Designing a minibinder against a glyoxalase-family protein

The target is a member of the glyoxalase/bleomycin resistance/dioxygenase family, and the binder is an 80-residue miniprotein.

Target sequence: MHLRNIDERRCFDRVWGRLGRRFDKLSVTGDGRMKMHLNLGTRDLERSVAFYGTLLGAAPAKRLPDYALFVTEEPGLELALDLDAQARAGEAEHFGIVVDSTDAVDAQIARLEREGFAVDVERDETCCYAKQTKVWASDPDGRRWETYVVHEETETRDGDACCA

Starting binder: DRPAVERFARAGDAVYSLRLVRDDDPNRPVPRAVLERIEPSSRVPLMPFDLVFPHDDLSDEEIADRALEMAMRFMGLRPQ

A model of the two together, with the target as the first chain:
């Protein structure tokens, strides 16, 4: 790990400390698949639990007054939420869930809207030299999540935000 | 001591690097994946994340390949 400044070091310490605690539980009950572990702070744990439960289609695997954990297989993800009154989205916090079909994107749109989350839908748009259909939604702390399917590659580019 | 494992992927006009980092800190026994966007004069950190590994005996190269694919997908990036 190359920590280049004090802020990166403090972020690293928070993630590793919480992962260590969480890792012990996963080692005992793990299913043998590699997953990405994200630890995110939130100013509003209840709303974030509702958002990520909707987005991931899962109930939390663990829920405490100041902490929640989601564990999913598709995507392979452990998402830990910590209550933090000072939480804010990072400058480039943009995440994606790839799906297999436009029907899956439509199902996500319907789920997000049914639960009252605002969405931004892009259909058949060229993004990062690919034609895609996607839905954007933001968590309560401003983090942007796309659920997307790729239709085809293109030689042109329509926007920069989708390539960040 | 093993050499650091690094993998590269292209998405759009940018190049991305994933490095595996192993730490001998007894409080951090789990390898960490570091994803960065490569720019002409710098490396831009994209997000902190860790990996939760299977119990399988995977090589570091195999782990890095899978981690890069996972991280790129979660960043909304399509590796080439």
């Amino acid at each position: 790990m190359h920590l280049r400044n004090i802020d990166e070091r403090r972020c690293f310490d928070r993630v590793w400390g919480r992962l260590g605690r969480r890792f012990d539980k996963l080692s005992v009950t793990g299913d043998g698949r590699m997953k990405m572990h994200l630890n995110l702070g939130t100013r509003d744990l209840e709303r974030s639990v509702a958002f990520y439960g909707t987005l991931l289609g899962a109930a939390p695997a663990k829920r405490l007054p100041d902490y929640a954990l989601f564990v999913t297989e598709e995507p392979g993800l452990e998402l830990a939420l910590d209550l933090d009154a000072q939480a804010r989205a990072g400058e480039a916090e943009h995440f994606g869930i790839v799906v297999d079909s436009t029907d899956a994107v439509d199902a996500q749109i319907a789920r997000l809207e049914r639960e009252g989350f605002a969405v931004d839908v892009e259909r058949d748009e060229t993004c990062c030299y690919a034609k895609q259909t996607k839905v954007w939604a933001s968590d309560p702390d401003g983090r942007r999540w796309e659920t997307y399917v790729v239709h085809e590659e293109t030689e042109t580019r329509d926007g920069d935000a989708c390539c960040a | 001591d093993r050499p650091a494992v690094e993998r590269f992927a292209r998405a759009g006009d940018a190049v991305y690097s994933l490095r595996l980092v192993r730490d001998d800190d007894p409080n951090r026994p789990v390898p960490r994946a570091v994803l960065e966007r490569i720019e002409p004069s710098s490396r831009v950190p994209l997000m902190p994340f860790d990996l939760v590994f299977p119990h399988d005996d995977l090589s570091d190269e195999e782990i890095a390949d899978r981690a890069l694919e996972m991280a790129m997908r979660f960043m909304g990036l399509r590796p080439q």

The site centers on the target's M34 and the strand that follows it. Binder strand 4 pairs with that strand through backbone hydrogen bonds, V52 to K35 and D50 to H37, while binder helix 1 lies across M34 and M36 and reaches toward W145. All structures and outcomes here are computed, not measured. Edits always refer to the binder, and the starting design serves as the first lead.

1. R66E/L77F changes an arginine that rests on target M34 and a loop leucine that grazes target Y148. The predicted effect on binding is unfavorable, and the edits are dropped. The binder cannot be placed reliably, so neither the charge reversal nor the added ring can be singled out.

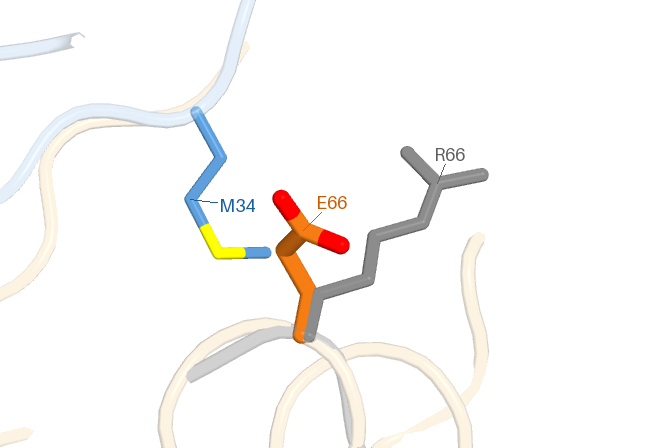
R66E, laid onto the earlier pose, beside target M34, with the old side chain gray, the new one orange and target residues blue. Dashes in these pictures mark polar contacts in a single prediction; the description keeps to bonds found in a majority of the models.

2. L58H/A67P alters a loop and a helix residue, both lightly touching target M34. Affinity is estimated to be close to that of the current lead, which stays. In a shifted pose, H58 has no steady partner and P67 sits against M34. That contact may offset the strain proline usually puts on a helix.

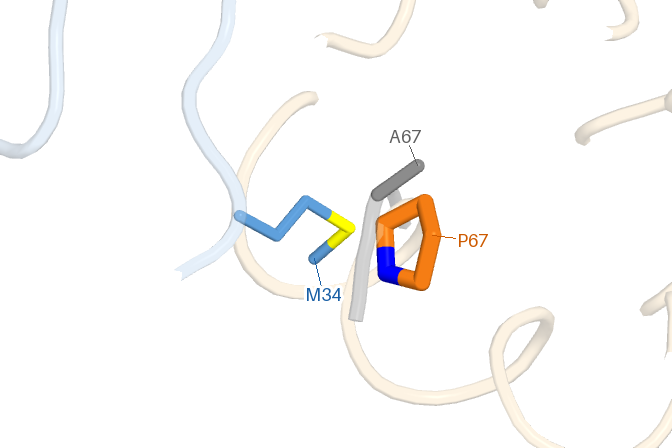
A67P near target M34.

3. R28N/R78K replaces an arginine that brushes target W16 and another that lies on target V150 and forms a salt bridge with E153. Predicted binding is equivalent, so the lead stands. The pose moves, N28 skims target R18, and K78 keeps only a light touch on V150. The salt bridge seems dispensable in this setting.

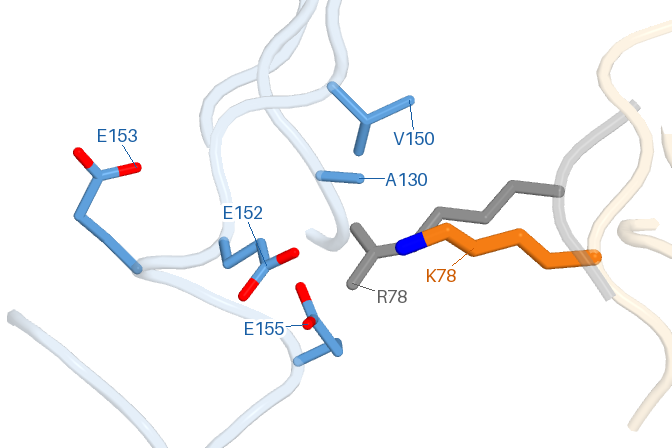
R78K with target V150, E153 and their neighbors.

4. H55T edits a loop histidine that just reaches target G32. The computed effect is neutral, and the edit is set aside. The binder shifts and T55 makes no lasting contact, suggesting that the histidine contributes little here.

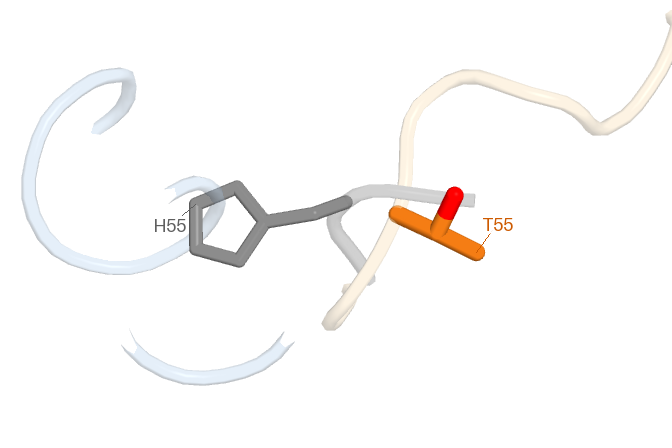
H55T, with the old binder laid onto the new pose and no target residue close enough to draw.

5. F74H changes a helix residue whose ring sits among target M36, L77 and W145 and whose backbone hydrogen-bonds to G96. Estimated affinity falls below that of the current lead, which is kept. No dependable pose emerges. A polar imidazole is probably a poor match for this hydrophobic pocket.

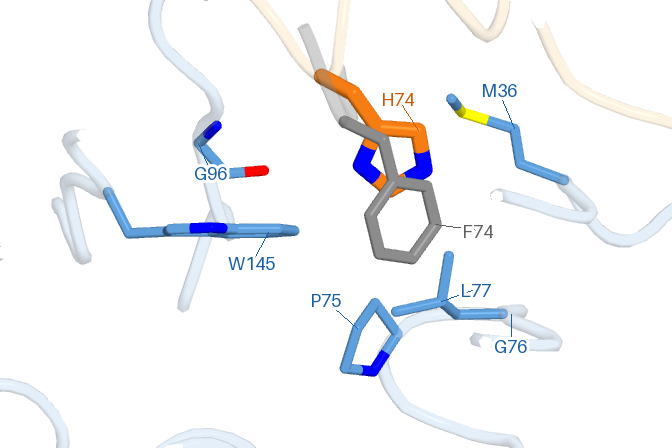
F74H with target M36, L77, G96 and W145.

6. A67Q lengthens the alanine at the edge of target M34. Binding is predicted to be looser, and the edit is discarded. The placement becomes uncertain. Since proline was tolerated in design 2, this position may need a compact, nonpolar side chain.

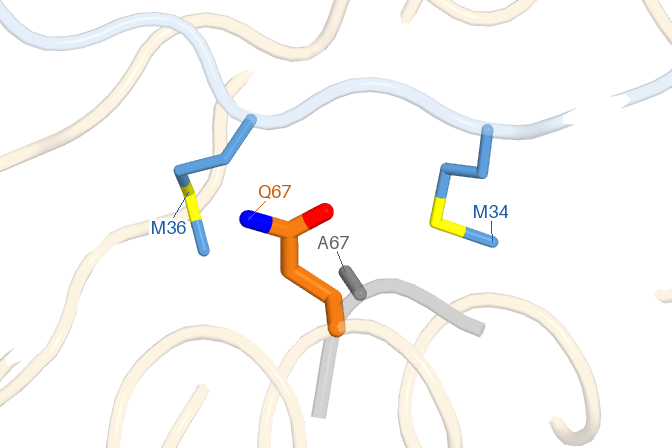
A67Q near target M34 and M36.

7. G76N adds a side chain to a loop glycine that only brushes target E146 and Y148. The prediction is strongly favorable, and this design becomes the current lead. The pose adjusts, with N76 hydrogen-bonding to target Q132 and E146 and nestling against E146 and Y148. Its amide, both donor and acceptor, likely satisfies polar groups that glycine left unused.

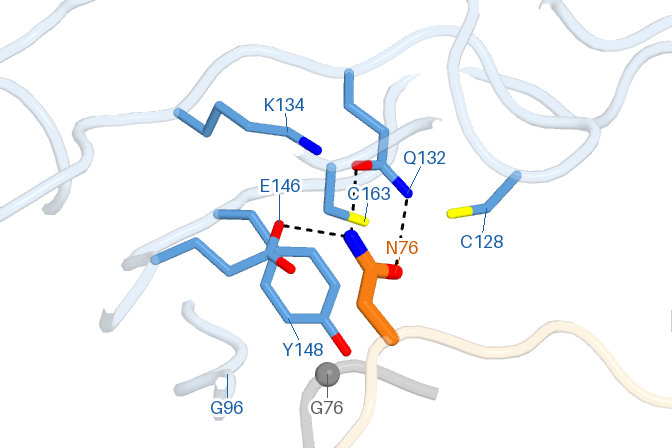
G76N among target Q132, E146 and Y148.

8. F53P/F74M replaces a loop phenylalanine lying on target M34 and the pocket phenylalanine, which now touches target M36, L38, L77, F95 and W145. Estimated affinity is far higher than that of the current lead, and both edits are carried forward. P53 skims target G30 and G32 through M34, while M74 keeps the G96 backbone bond and the pocket contacts apart from L38. As the binder resettles, its R32 reaches target L19 and its P48 meets target F12 and W16. A stiffer loop and a flexible hydrophobic pocket residue may permit this broader fit, but their shares cannot be separated.

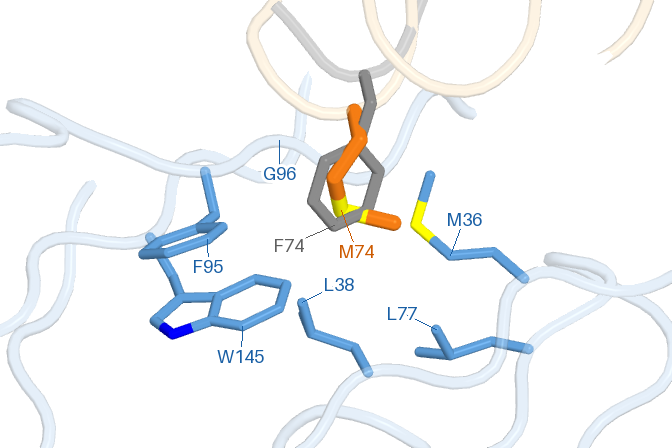
F74M amid target M36, L38, L77, F95 and W145.

9. L51A trims a strand leucine that leans on target M34. The model predicts looser binding, so leucine stays. A51 hardly reaches M34 and K35, and the pose slips: binder M47 trades target M36 and L38 for L40 and E93, and binder R32 leaves target L19. Leucine's bulk appears to keep the strand seated.

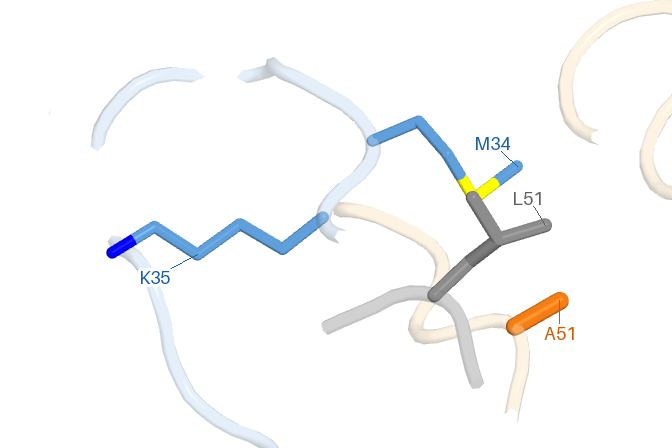
L51A beside target M34 and K35.

10. P54D changes a loop proline that has no steady target contact in the current lead. The predicted effect is neutral, and the edit is not kept. D54 also finds no partner, which probably explains the tolerance. Elsewhere, binder R78 loses touch with target A130.

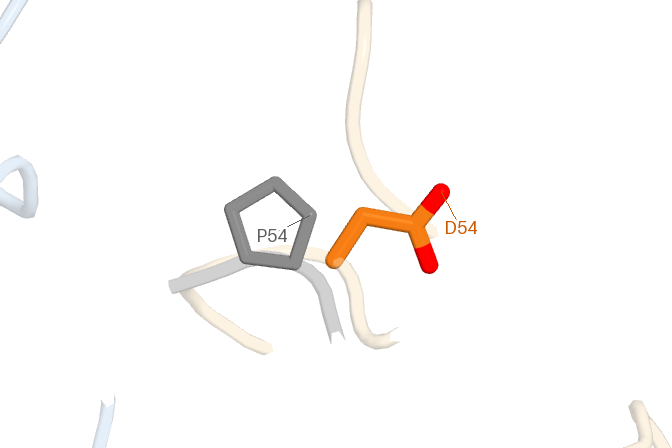
P54D, with no target residue close enough to draw.

11. P53E replaces the proline that skims target G30 and G32 through M34. Affinity is estimated to be far lower, and proline is retained. E53 grazes target R33, M34 and K35, but the pose shifts and binder R32 and P48 lose their hold on target L19, F12 and W16. Proline's value may lie more in shaping the loop than in its own light contacts.

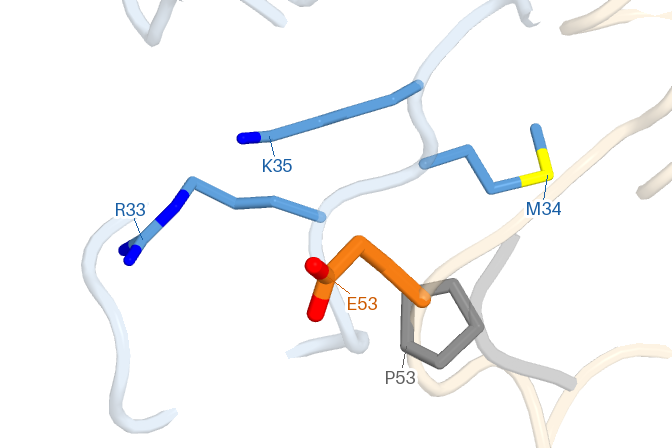
P53E near target R33, M34 and K35, with the old binder laid onto the new pose.

12. F49H changes a strand phenylalanine resting on target M36. Predicted binding is much looser than for the current lead, and the edit is dropped. The binder has no well-defined placement. As at position 74, a polar ring seems ill suited to covering this methionine.

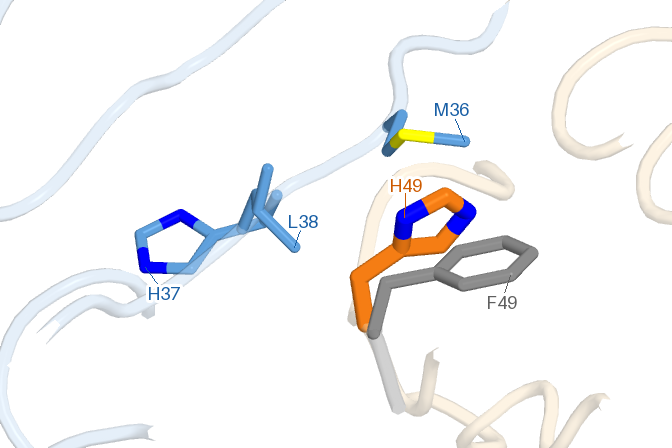
F49H, laid onto the earlier pose, with target M36, H37 and L38.

13. L51A/E69L again shortens the leucine on target M34, and also changes a helix glutamate with no steady target contact. The computed effect is unfavorable, so neither edit is kept. L69 finds no partner, and binder M47 and R32 rearrange as in design 9, though binder P54 now meets target M34. The resemblance points to L51A as the likely cause.

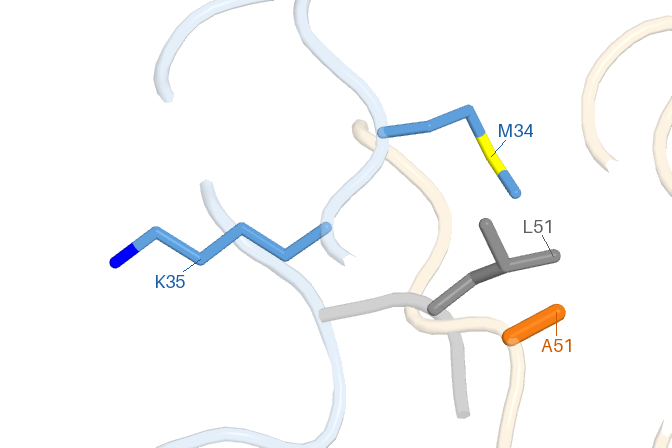
L51A near target M34 and K35.

14. M47L edits a strand methionine touching target W16, M36, L38 and F95. Estimated affinity is close to that of the current lead, which stands. L47 keeps all but W16, and binder M74 trades target L77 for L38. Binder N76 loses a hydrogen bond to target Y148, and binder R78 leaves target V150. Either hydrophobic side chain seems able to fill the main patch.

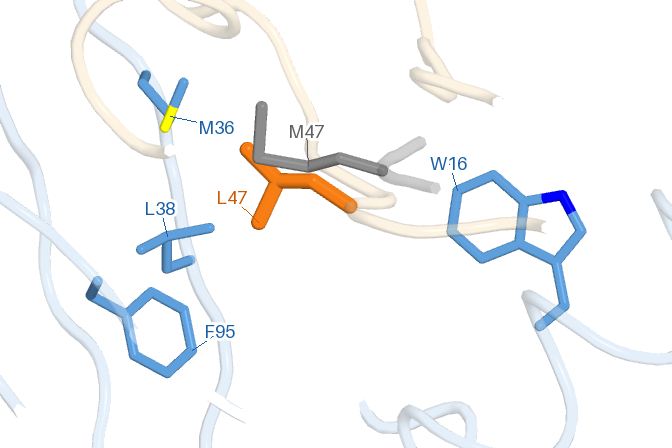
M47L with target W16, M36, L38 and F95.

15. D50N removes the charge from a residue whose backbone pairs with target H37. Binding is predicted to be equivalent, and the lead is unchanged. N50 keeps that bond and adds contact with target F23, while binder R32 lets go of target L19. The backbone bond presumably matters more than the charge.

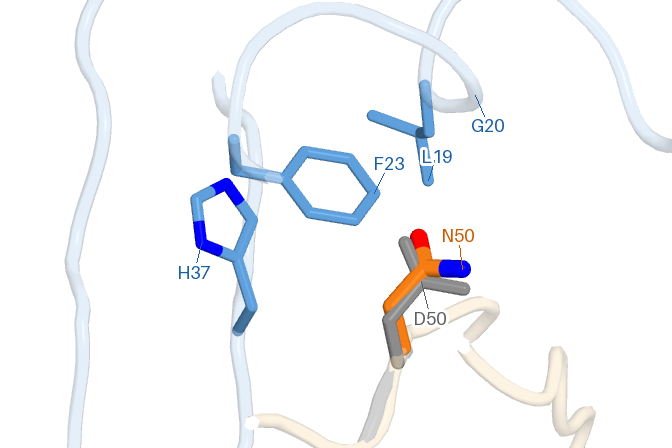
D50N near target L19, F23 and H37.

16. R32I replaces a strand 3 arginine lying against target L19. The predicted effect is unfavorable, and arginine stays. I32 has no steady contact. Binder M47 loses target M36 and binder H55 loses target M34, although binder D50 and P54 settle against target H37 and M34, respectively. Isoleucine may lack the reach, but design 15 lost the L19 contact without penalty, so that alone is not the explanation.

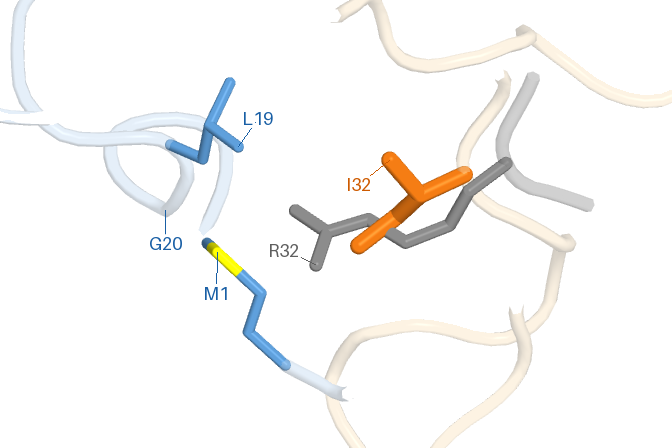
R32I near target M1, L19 and G20.

17. L51E puts a carboxylate in place of the leucine on target M34. Affinity is estimated to be far below that of the current lead, and the edit is dropped. No reliable pose is found. Taken with L51A, this suggests that the position needs nonpolar bulk, and that charge is more disruptive than a gap.

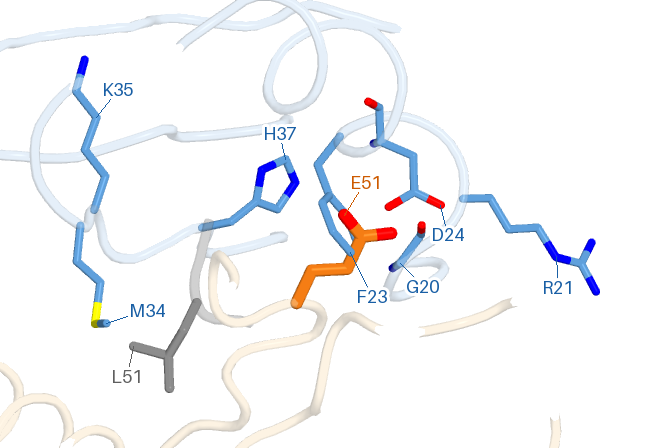
L51E, laid onto the earlier pose, with target F23, D24, M34, K35 and H37.

The best overall is design 8, which carries F53P/F74M/G76N. It has a confidently modelled interface and is predicted to bind far better than the start.

Final binder: DRPAVERFARAGDAVYSLRLVRDDDPNRPVPRAVLERIEPSSRVPLMPFDLVPPHDDLSDEEIADRALEMAMRMMNLRPQ

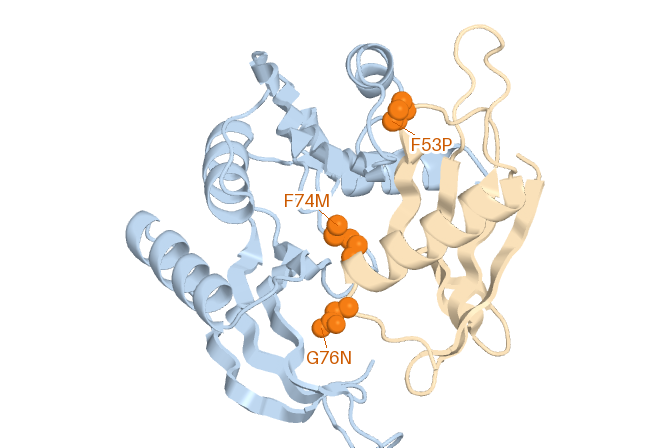
The final complex, with the target pale blue, the binder pale orange and side chains that differ from the start as orange spheres.

The predictions favor a binder that pairs its strand with target K35 and H37, through the backbone at positions 52 and 50, and covers the neighboring hydrophobic surface. That means phenylalanine at 49 on target M36, leucine at 51 on target M34, methionine or leucine at 47, and methionine at 74 in the pocket by target W145, where phenylalanine also fits. Binder M70 spans target M34 to M36 and binder P48 meets target F12 and W16, though neither was varied. At the polar edge, the predictions favor asparagine at 76 for hydrogen bonds to target Q132 and E146. They also favor keeping proline at 53 and arginine at 32, while 54 and the charge at 50 look forgiving. They argue against histidine at 49 or 74, alanine or glutamate at 51, glutamate at 53, glutamine at 67, isoleucine at 32 and the R66E/L77F pair.